# Fitting an antibody Fv to the strands of a cupin domain protein

A binder facing exposed β-strands has to cover greasy side chains without leaving neighbouring charges and backbone groups short of partners. This site, on a cupin domain protein from Eubacteriales, posed that problem: leucine and isoleucine lay among glutamates and lysines, with loops alongside.

Target sequence: MYRRQEDIRVRNVEHLKDGDGTLTFYDWLLPEEAPGHGKVFSKLVIPKGCSIGYHEHDGEFETYYVLSGEALVNDNGKELILHPGDMHMCQSGAGHGVRNEKEEDLVMMIMILHELSEQDKGSNQE

Starting Fv: VH: QVQLLQSGAELVRPGSSVKISCKASGYVSRIESTHWVKQRPGQGLEWIGQISPVFDYIHYNGNFRDKATLTADKSSSTAYMHLSSLTSEDSAVYFCARYSPYLLADIYWGQGTLVTVSA VL: DIQMTQSPASLSVSVGETVTITCRASENIRNDLIWYQQKQGKSPQLLVYAASNLADGVPSRFSGSGSGTQYSLKINSLQSEDFGSYYCQHTYRLPMTFGAGTKLEIK

Backbone model:
Amino acid sequence: MYRRQEDIRVRNVEHLKDGDGTLTFYDWLLPEEAPGHGKVFSKLVIPKGCSIGYHEHDGEFETYYVLSGEALVNDNGKELILHPGDMHMCQSGAGHGVRNEKEEDLVMMIMILHELSEQDKGSNQE
Amino acid sequence: QVQLLQSGAELVRPGSSVKISCKASGYVSRIESTHWVKQRPGQGLEWIGQISPVFDYIHYNGNFRDKATLTADKSSSTAYMHLSSLTSEDSAVYFCARYSPYLLADIYWGQGTLVTVSA
Amino acid sequence: DIQMTQSPASLSVSVGETVTITCRASENIRNDLIWYQQKQGKSPQLLVYAASNLADGVPSRFSGSGSGTQYSLKINSLQSEDFGSYYCQHTYRLPMTFGAGTKLEIK
């Protein structure tokens, strides 16, 4: 299966998690194409002054991978700057947020994946 | 240069409360969190908590969750720490600090506020 | 929470000696470690950030090293103005805990 750029679903989301401004998601994979594995598989564009508000994850974890720009991340309370090639993961039971304070758009690849159950963890030992 | 100016010394009775202020002056980033630190006489430094004005996020050290309350006024670049139900164990110097996520060498400390709890 | 074990708790040394202070973290803190000097009655003063970077204006006789869980502050050729207390702090996650401190006394 493949998807060309012109067929990628585009979503404009305002005030995500009580954040600032409008974010643009380019969904390169839909949840039904990876059923039971995750719910977000996207390139995310965050303009200057825009953000995902601070929020927590339960039963899932979220990753960011920075493609361009600079990300101000709150990682479970710790605030840090990520540059292109850097990654961040918010584990289940923790919280995070992200903001772009710079003129250049922040572009990241993001995924939200479901946490494995205890039974599923046992079956993956091999 | 960023300067952090804290409110003056407090001499108070057991069971009362105090509110300490920490005002930033000079060039101030709106994204920097304010951290609070306790130092009892002749003892080490103890991290109390952090308030993040841009994420509306507050994190407390578990030892201070029922003791300290952090607030901030974004328009005046001032952070506050309220200490409640004071005992002699709360007699200390209290510092505010700001850490820059952009320039790791940019760590600014207030001058400290002495709180003395005396019967 | 990450515990920081700082040693020694105190030292009594002469001018010109070399001093090493250590901090051990209870888990990998990925070089997110700060060293401070604190004179009595003063605020902590930055010496080293990110484990090994010397802050501006700090004499070159100070150096930081280490990685993972083990970190050190070294003072070569100790001067009389170096007496005071020294603290490590990790900034890897919250709470940003400190070591218990090292009191450096000059003979």

All structures and binding effects here were computed, so each is a prediction and none a measurement. Numbering is sequential along each chain. Binder residues carry VH or VL, and all others belong to the target.

In the starting model, VH Ile31, Phe55 and Pro101 gathered around Leu72, while VH Tyr102 lay against Ile81 and Lys102. VH Ser33 and Ser52 hydrogen-bonded to Glu79, and VL Asp32 and Thr91 held Lys78. VH Gln50, VH Tyr57 and VL Leu94 met Gly77. Each mutant was made from the incumbent, the best design so far, and compared with it.

## 1. VH E32K

VH E32K gave a large predicted loss. VH Glu32 had made no stable target contact, yet the mutant could not be docked reliably. The contacts did not explain this, though reversing the charge may have disturbed CDR-H1.

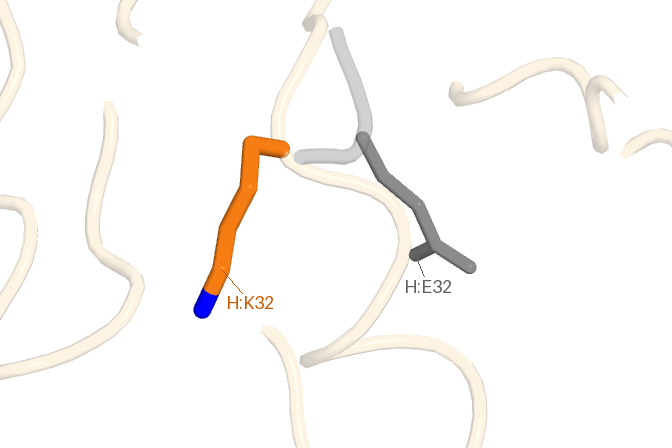
VH E32K, with the old side chain gray and the new one orange; target residues, blue in these close-ups, are too distant to appear. Here and below, any dashes link polar atoms that lie close in one sampled model; a bond that most other predictions lack is treated as absent in the text.

## 2. VH F55M + P101A + Y102E and VL L94F

Predicted affinity fell sharply with these edits, and no credible complex emerged. VH Phe55 had covered Leu72, Asn74, Glu79, Gly97 and Val98, VH Pro101 had touched Leu72, Leu80 and Ile81, and VH Tyr102 had also covered Ile81. Removing those rings while enlarging VL Leu94 beside Gly77 plausibly spoiled the fit, but no edit could be singled out.

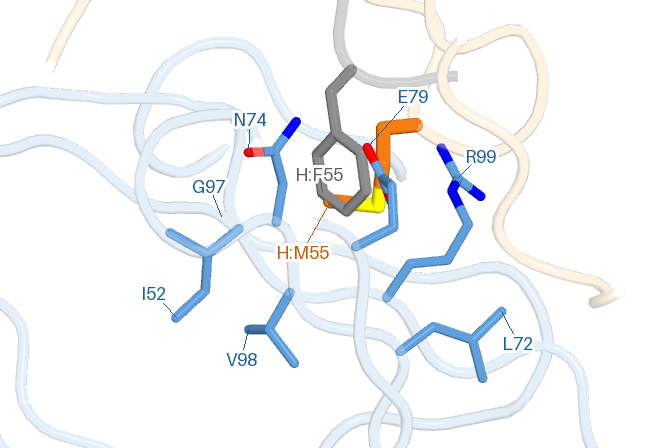
VH F55M among target Leu72, Asn74, Glu79, Gly97 and Val98.

## 3. VL T91R

The predicted effect of VL T91R was strongly negative. VL Thr91 had hydrogen-bonded to Lys78 through its backbone, and the mutant had no dependable binding mode. Arginine has the same backbone groups, so its bulk or its positive charge near the lysine was the likelier problem.

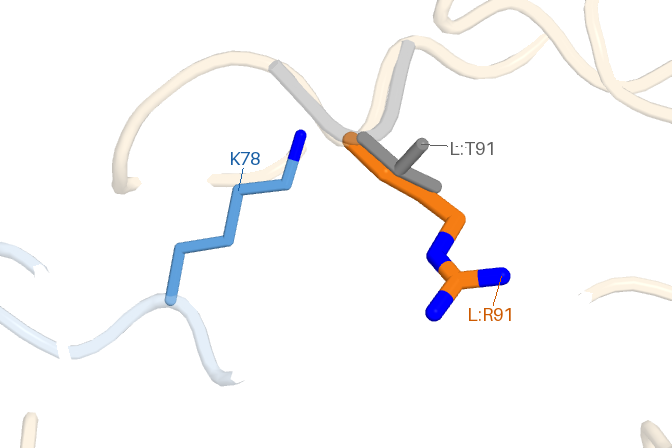
VL T91R beside target Lys78, overlaid on the earlier pose.

## 4. VH I31M + Y57L + Y102W

This combination was expected to hurt binding badly, and its placement on the target was uncertain. VH Ile31 had rested on Leu72 and Glu101, VH Tyr57 on Tyr54 and Gly77, and VH Tyr102 on Ile81 and Lys102. All the replacements were hydrophobic, suggesting that shape mattered in at least one of these places.

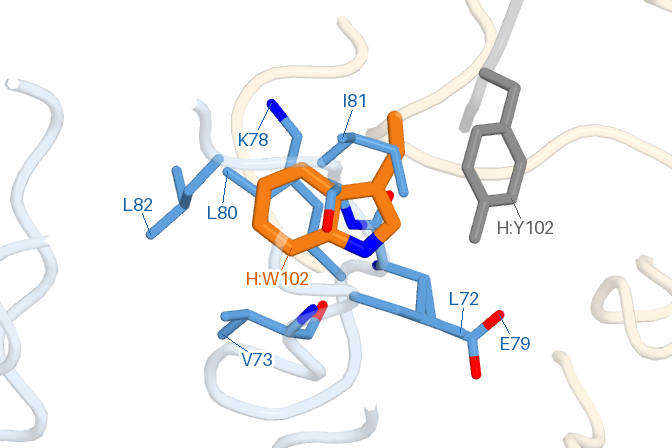
VH Y102W near target Leu72, Leu80 and Ile81, overlaid on the earlier pose.

## 5. VL R93N

VL R93N brought a predicted gain, and the mutant became the incumbent. VL Arg93 had lacked a steady partner, and asparagine only grazed Lys78. So faint a contact explained little; removing a positive charge near that lysine may have mattered more.

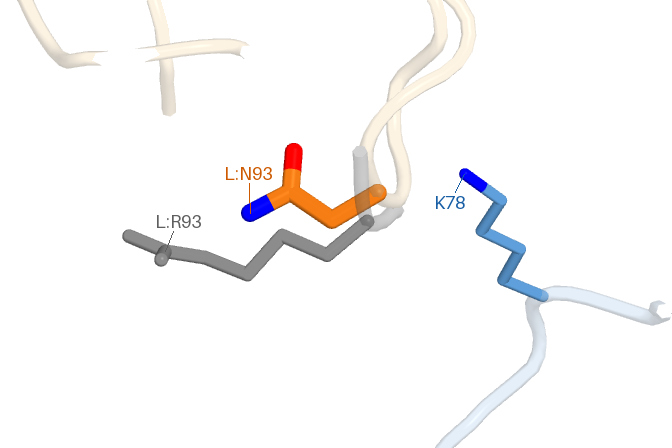
VL R93N next to target Lys78.

## 6. VH E32D + S100N + L103R and VL A55G

Predicted affinity rose, and these edits were all carried into the new incumbent. None of the positions had a stable target contact before or after, and VH Phe55 lost a contact with Val73. The contacts therefore did not account for the gain. An indirect effect on loop shape was possible, since VH Asn100 and Arg103 flanked the contacting pair VH Pro101 and Tyr102.

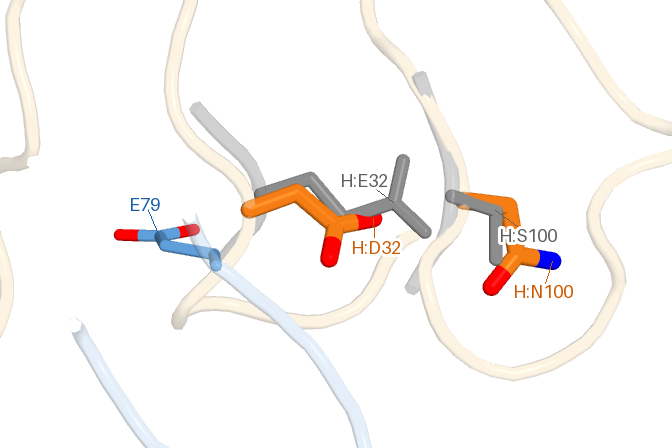
VH E32D + S100N with target Glu79.

## 7. VH S52I + Y102S and VL D32Y + L94G

These edits were predicted to diminish binding greatly, leaving no trustworthy pose. They removed the VH Ser52 hydroxyl that bonded to Glu79 and the VL Asp32 carboxylate that paired with Lys78. They also cut away side chains that had covered Ile81 and Gly77. Any of these losses could have contributed.

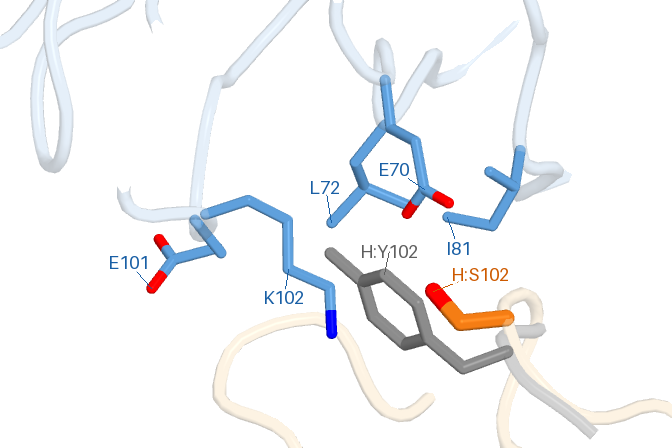
VH Y102S near target Glu70, Ile81 and Lys102, overlaid on the earlier pose.

## 8. VH I31Q and VL D32W + L94H

The outcome was a large predicted loss, with the mutant's orientation unresolved. Tryptophan could not reproduce the salt bridge from VL Asp32 to Lys78. The other edits put polar groups where VH Ile31 had met Leu72 and VL Leu94 had met Gly77, so the salt bridge was only one suspect.

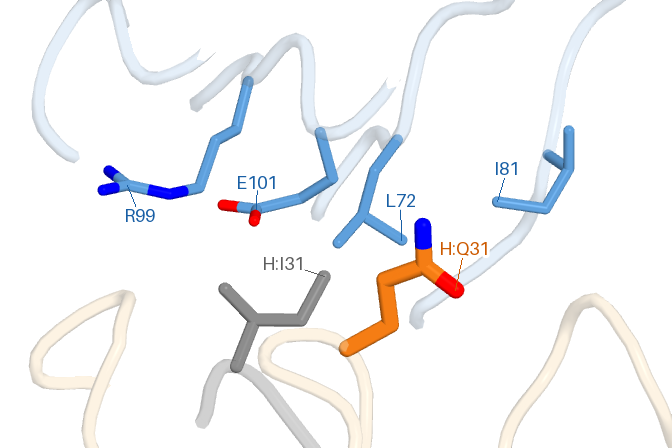
VH I31Q near target Leu72, Ile81, Arg99 and Glu101, overlaid on the earlier pose.

## 9. VH P101W

With VH P101W, predicted affinity fell steeply. The Fv shifted, and tryptophan lay against Lys78 and Glu79 instead of proline's partners Leu72, Leu80 and Ile81. VH Ile31 left Leu72 and Glu101, and VH Phe55 left Glu79. VH Arg30 reached Ile81, and VH Asp32 and Ser33 made backbone hydrogen bonds to Glu79, but these evidently did not compensate. The indole was probably too large for proline's place.

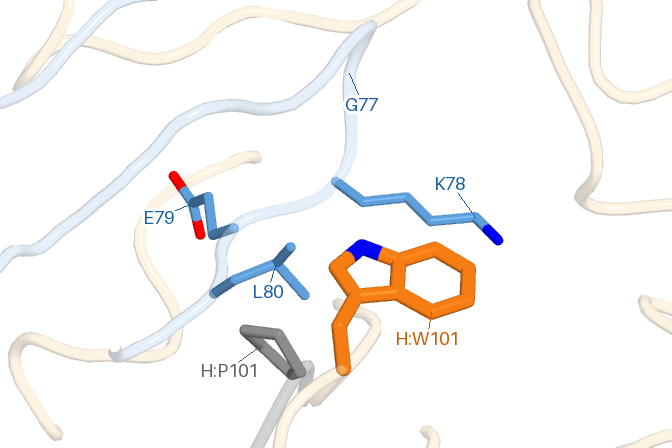
VH P101W by target Gly77, Lys78, Glu79 and Leu80, with the old binder overlaid on the new pose.

## 10. VH Y102N

On its own, VH Y102N was expected to hurt binding severely. Tyrosine had lain against Ile81 and Lys102, and with asparagine no convincing complex formed. This isolated edit suggested that a short amide could not replace the broad ring, and that losing this tyrosine may also have harmed the earlier combinations.

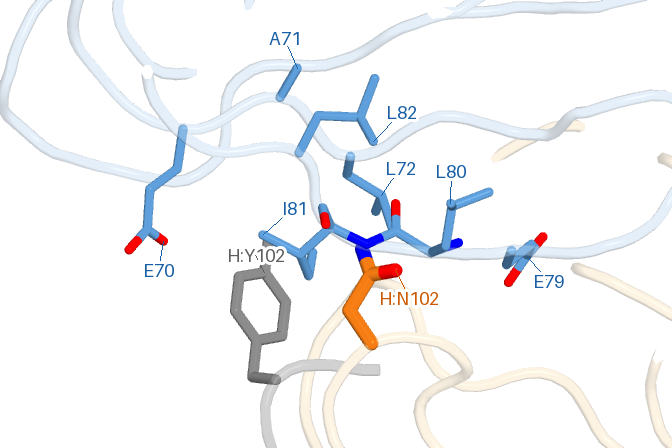
VH Y102N near target Glu70, Leu72 and Ile81, overlaid on the earlier pose.

## 11. VH D32N + S33D and VL L94F

The predicted effect was heavily negative, and the Fv found no well-defined position. VH Asp32 had no steady partner, and VH Ser33 by now only brushed Glu79. Aspartate there may have repelled the glutamate, or phenylalanine in place of VL Leu94 may have crowded Gly77.

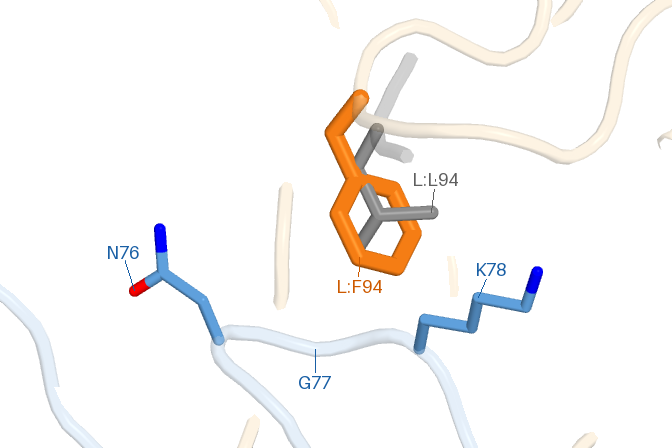
VL L94F beside target Asn76, Gly77 and Lys78, overlaid on the earlier pose.

## 12. VH I31F + Y57F and VL T91S + L94M

A large predicted loss followed these edits, although each position kept its partners. VH Phe31 met Leu72 and Glu101, VH Phe57 met Tyr54 and Gly77, and VL Ser91 retained the backbone bond to Lys78. VL Met94 touched Lys78 as well as Gly77. VH Arg30 even gained a salt bridge to Glu101, and VH Phe55 regained Val73. The contacts left the loss unexplained, a reminder that more contacts need not mean a better fit.

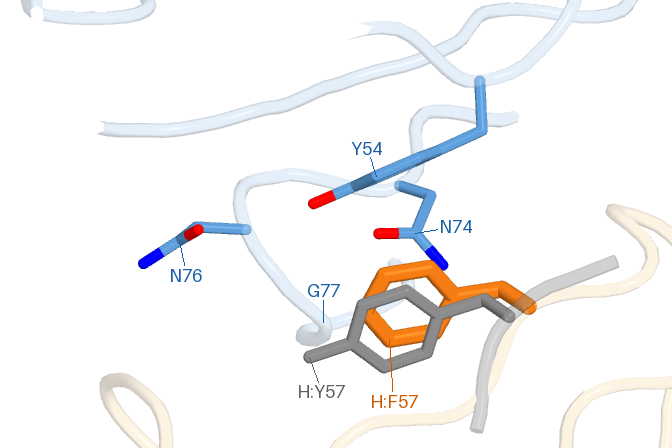
VH Y57F with target Tyr54, Asn74, Asn76 and Gly77.

## 13. VH Q50I + F55Y + Y102F and VL Y92H

This set was predicted to diminish binding markedly, and no reliable docking resulted. Isoleucine could not make the hydrogen bond from VH Gln50 to the Gly77 backbone. VH Phe55 acquired a hydroxyl that may have fitted poorly near Gly97, Val98 and Arg99, while VH Tyr102 lost its own. VL Tyr92 had only skimmed Lys78. The effects could not be separated.

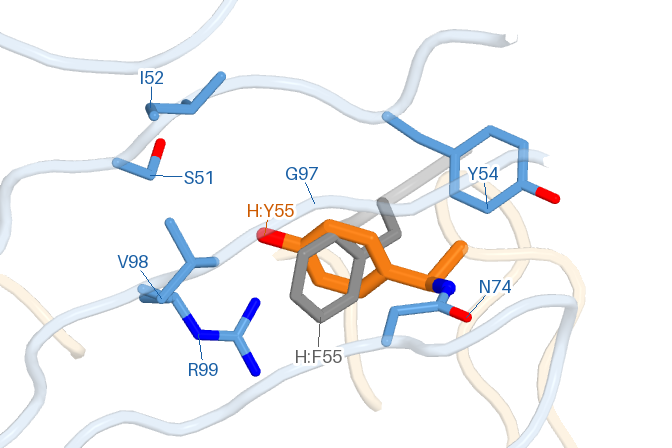
VH F55Y among target Tyr54, Asn74, Gly97, Val98 and Arg99.

## 14. VH I31V + D32E + S52K + Y102E

Predicted affinity fell a long way, and the complex was poorly defined. Lysine might have paired with Glu79, but was perhaps too long for the space of VH Ser52. Glutamate replaced the VH Tyr102 ring over Ile81, and valine shortened VH Ile31 beside Leu72. VH D32E merely restored a starting residue with no stable contact.

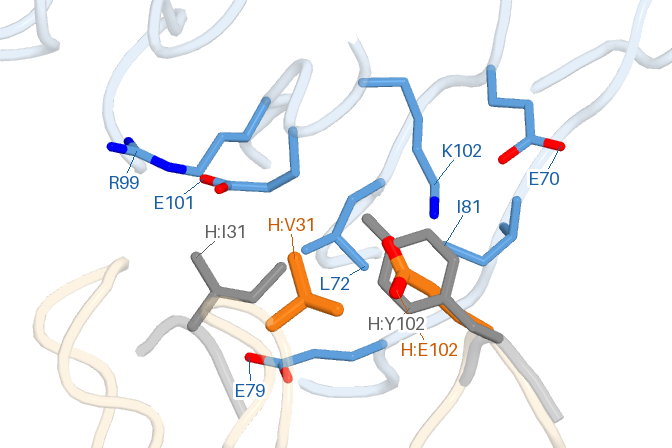
VH Y102E + I31V near target Glu70, Leu72, Ile81 and Lys102, overlaid on the earlier pose.

## 15. VH V28T + L104M + D106L

These edits were predicted to boost binding substantially, making this mutant the incumbent. VH Leu104 had made no steady contact, whereas methionine reached Lys78 and Leu80, its flexible chain plausibly suiting their aliphatic surfaces. VH Thr28 and Leu106, like their predecessors, stayed out of steady contact.

Elsewhere, VH Tyr99 gained a hydrogen bond to the Glu79 backbone, VH Arg30 formed a salt bridge with Glu101, and VH Phe55 recovered Val73. VH Tyr102 no longer rested on Lys102, though it hydrogen-bonded to that lysine and Glu70. Methionine offered the most direct explanation, but was never tested alone.

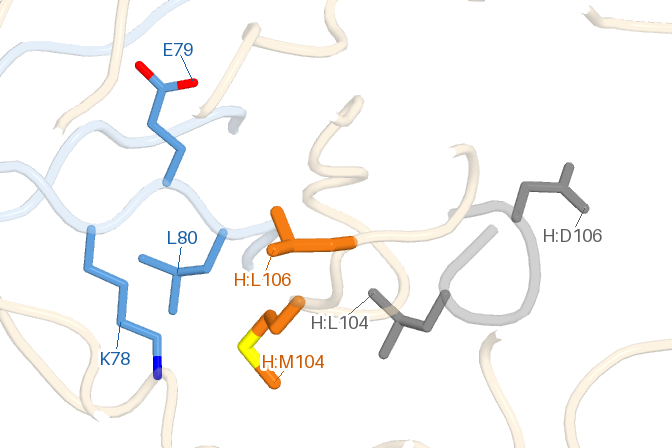
VH L104M + D106L with target Lys78, Glu79 and Leu80, the old binder overlaid on the new pose.

## The resulting design

Mutant 15 was the best overall, with a confidently modelled interface and a large predicted gain over the start. It carried VH V28T + E32D + S100N + L103R + L104M + D106L and VL A55G + R93N.

Final Fv: VH: QVQLLQSGAELVRPGSSVKISCKASGYTSRIDSTHWVKQRPGQGLEWIGQISPVFDYIHYNGNFRDKATLTADKSSSTAYMHLSSLTSEDSAVYFCARYNPYRMALIYWGQGTLVTVSA VL: DIQMTQSPASLSVSVGETVTITCRASENIRNDLIWYQQKQGKSPQLLVYAASNLGDGVPSRFSGSGSGTQYSLKINSLQSEDFGSYYCQHTYNLPMTFGAGTKLEIK

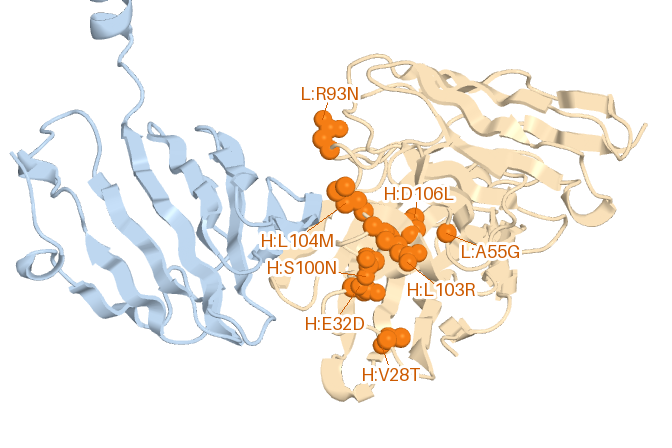
The final complex, with the target pale blue, the binder pale orange and side chains that differ from the start as orange spheres.

## What the predictions favored

The predictions favored closely fitted side chains over Leu72, Leu80 and Ile81: compact VH Pro101, aromatic VH Phe55 and Tyr102, and branched VH Ile31, with flexible VH Met104 extending the cover. Single edits supported VH Pro101 and Tyr102 most directly.

Around that patch, the favored design gave Glu79 hydrogen bonds from VH Ser52 and Tyr99, and paired Glu101 with basic VH Arg30. Lys78 had acidic VL Asp32 and the backbone of VL Thr91, with neutral VL Asn93 nearby. Gly77 took a hydrogen bond from VH Gln50 and cover from VH Tyr57 and VL Leu94. Most of these preferences rested on contacts and combined edits.

The clearest things to avoid were tryptophan at VH 101, a short amide at VH 102, arginine at VL 91 and lysine at VH 32. Every predicted gain kept the established contact residues and changed positions that had lacked a steady partner, although VH E32K showed that such positions could be sensitive too.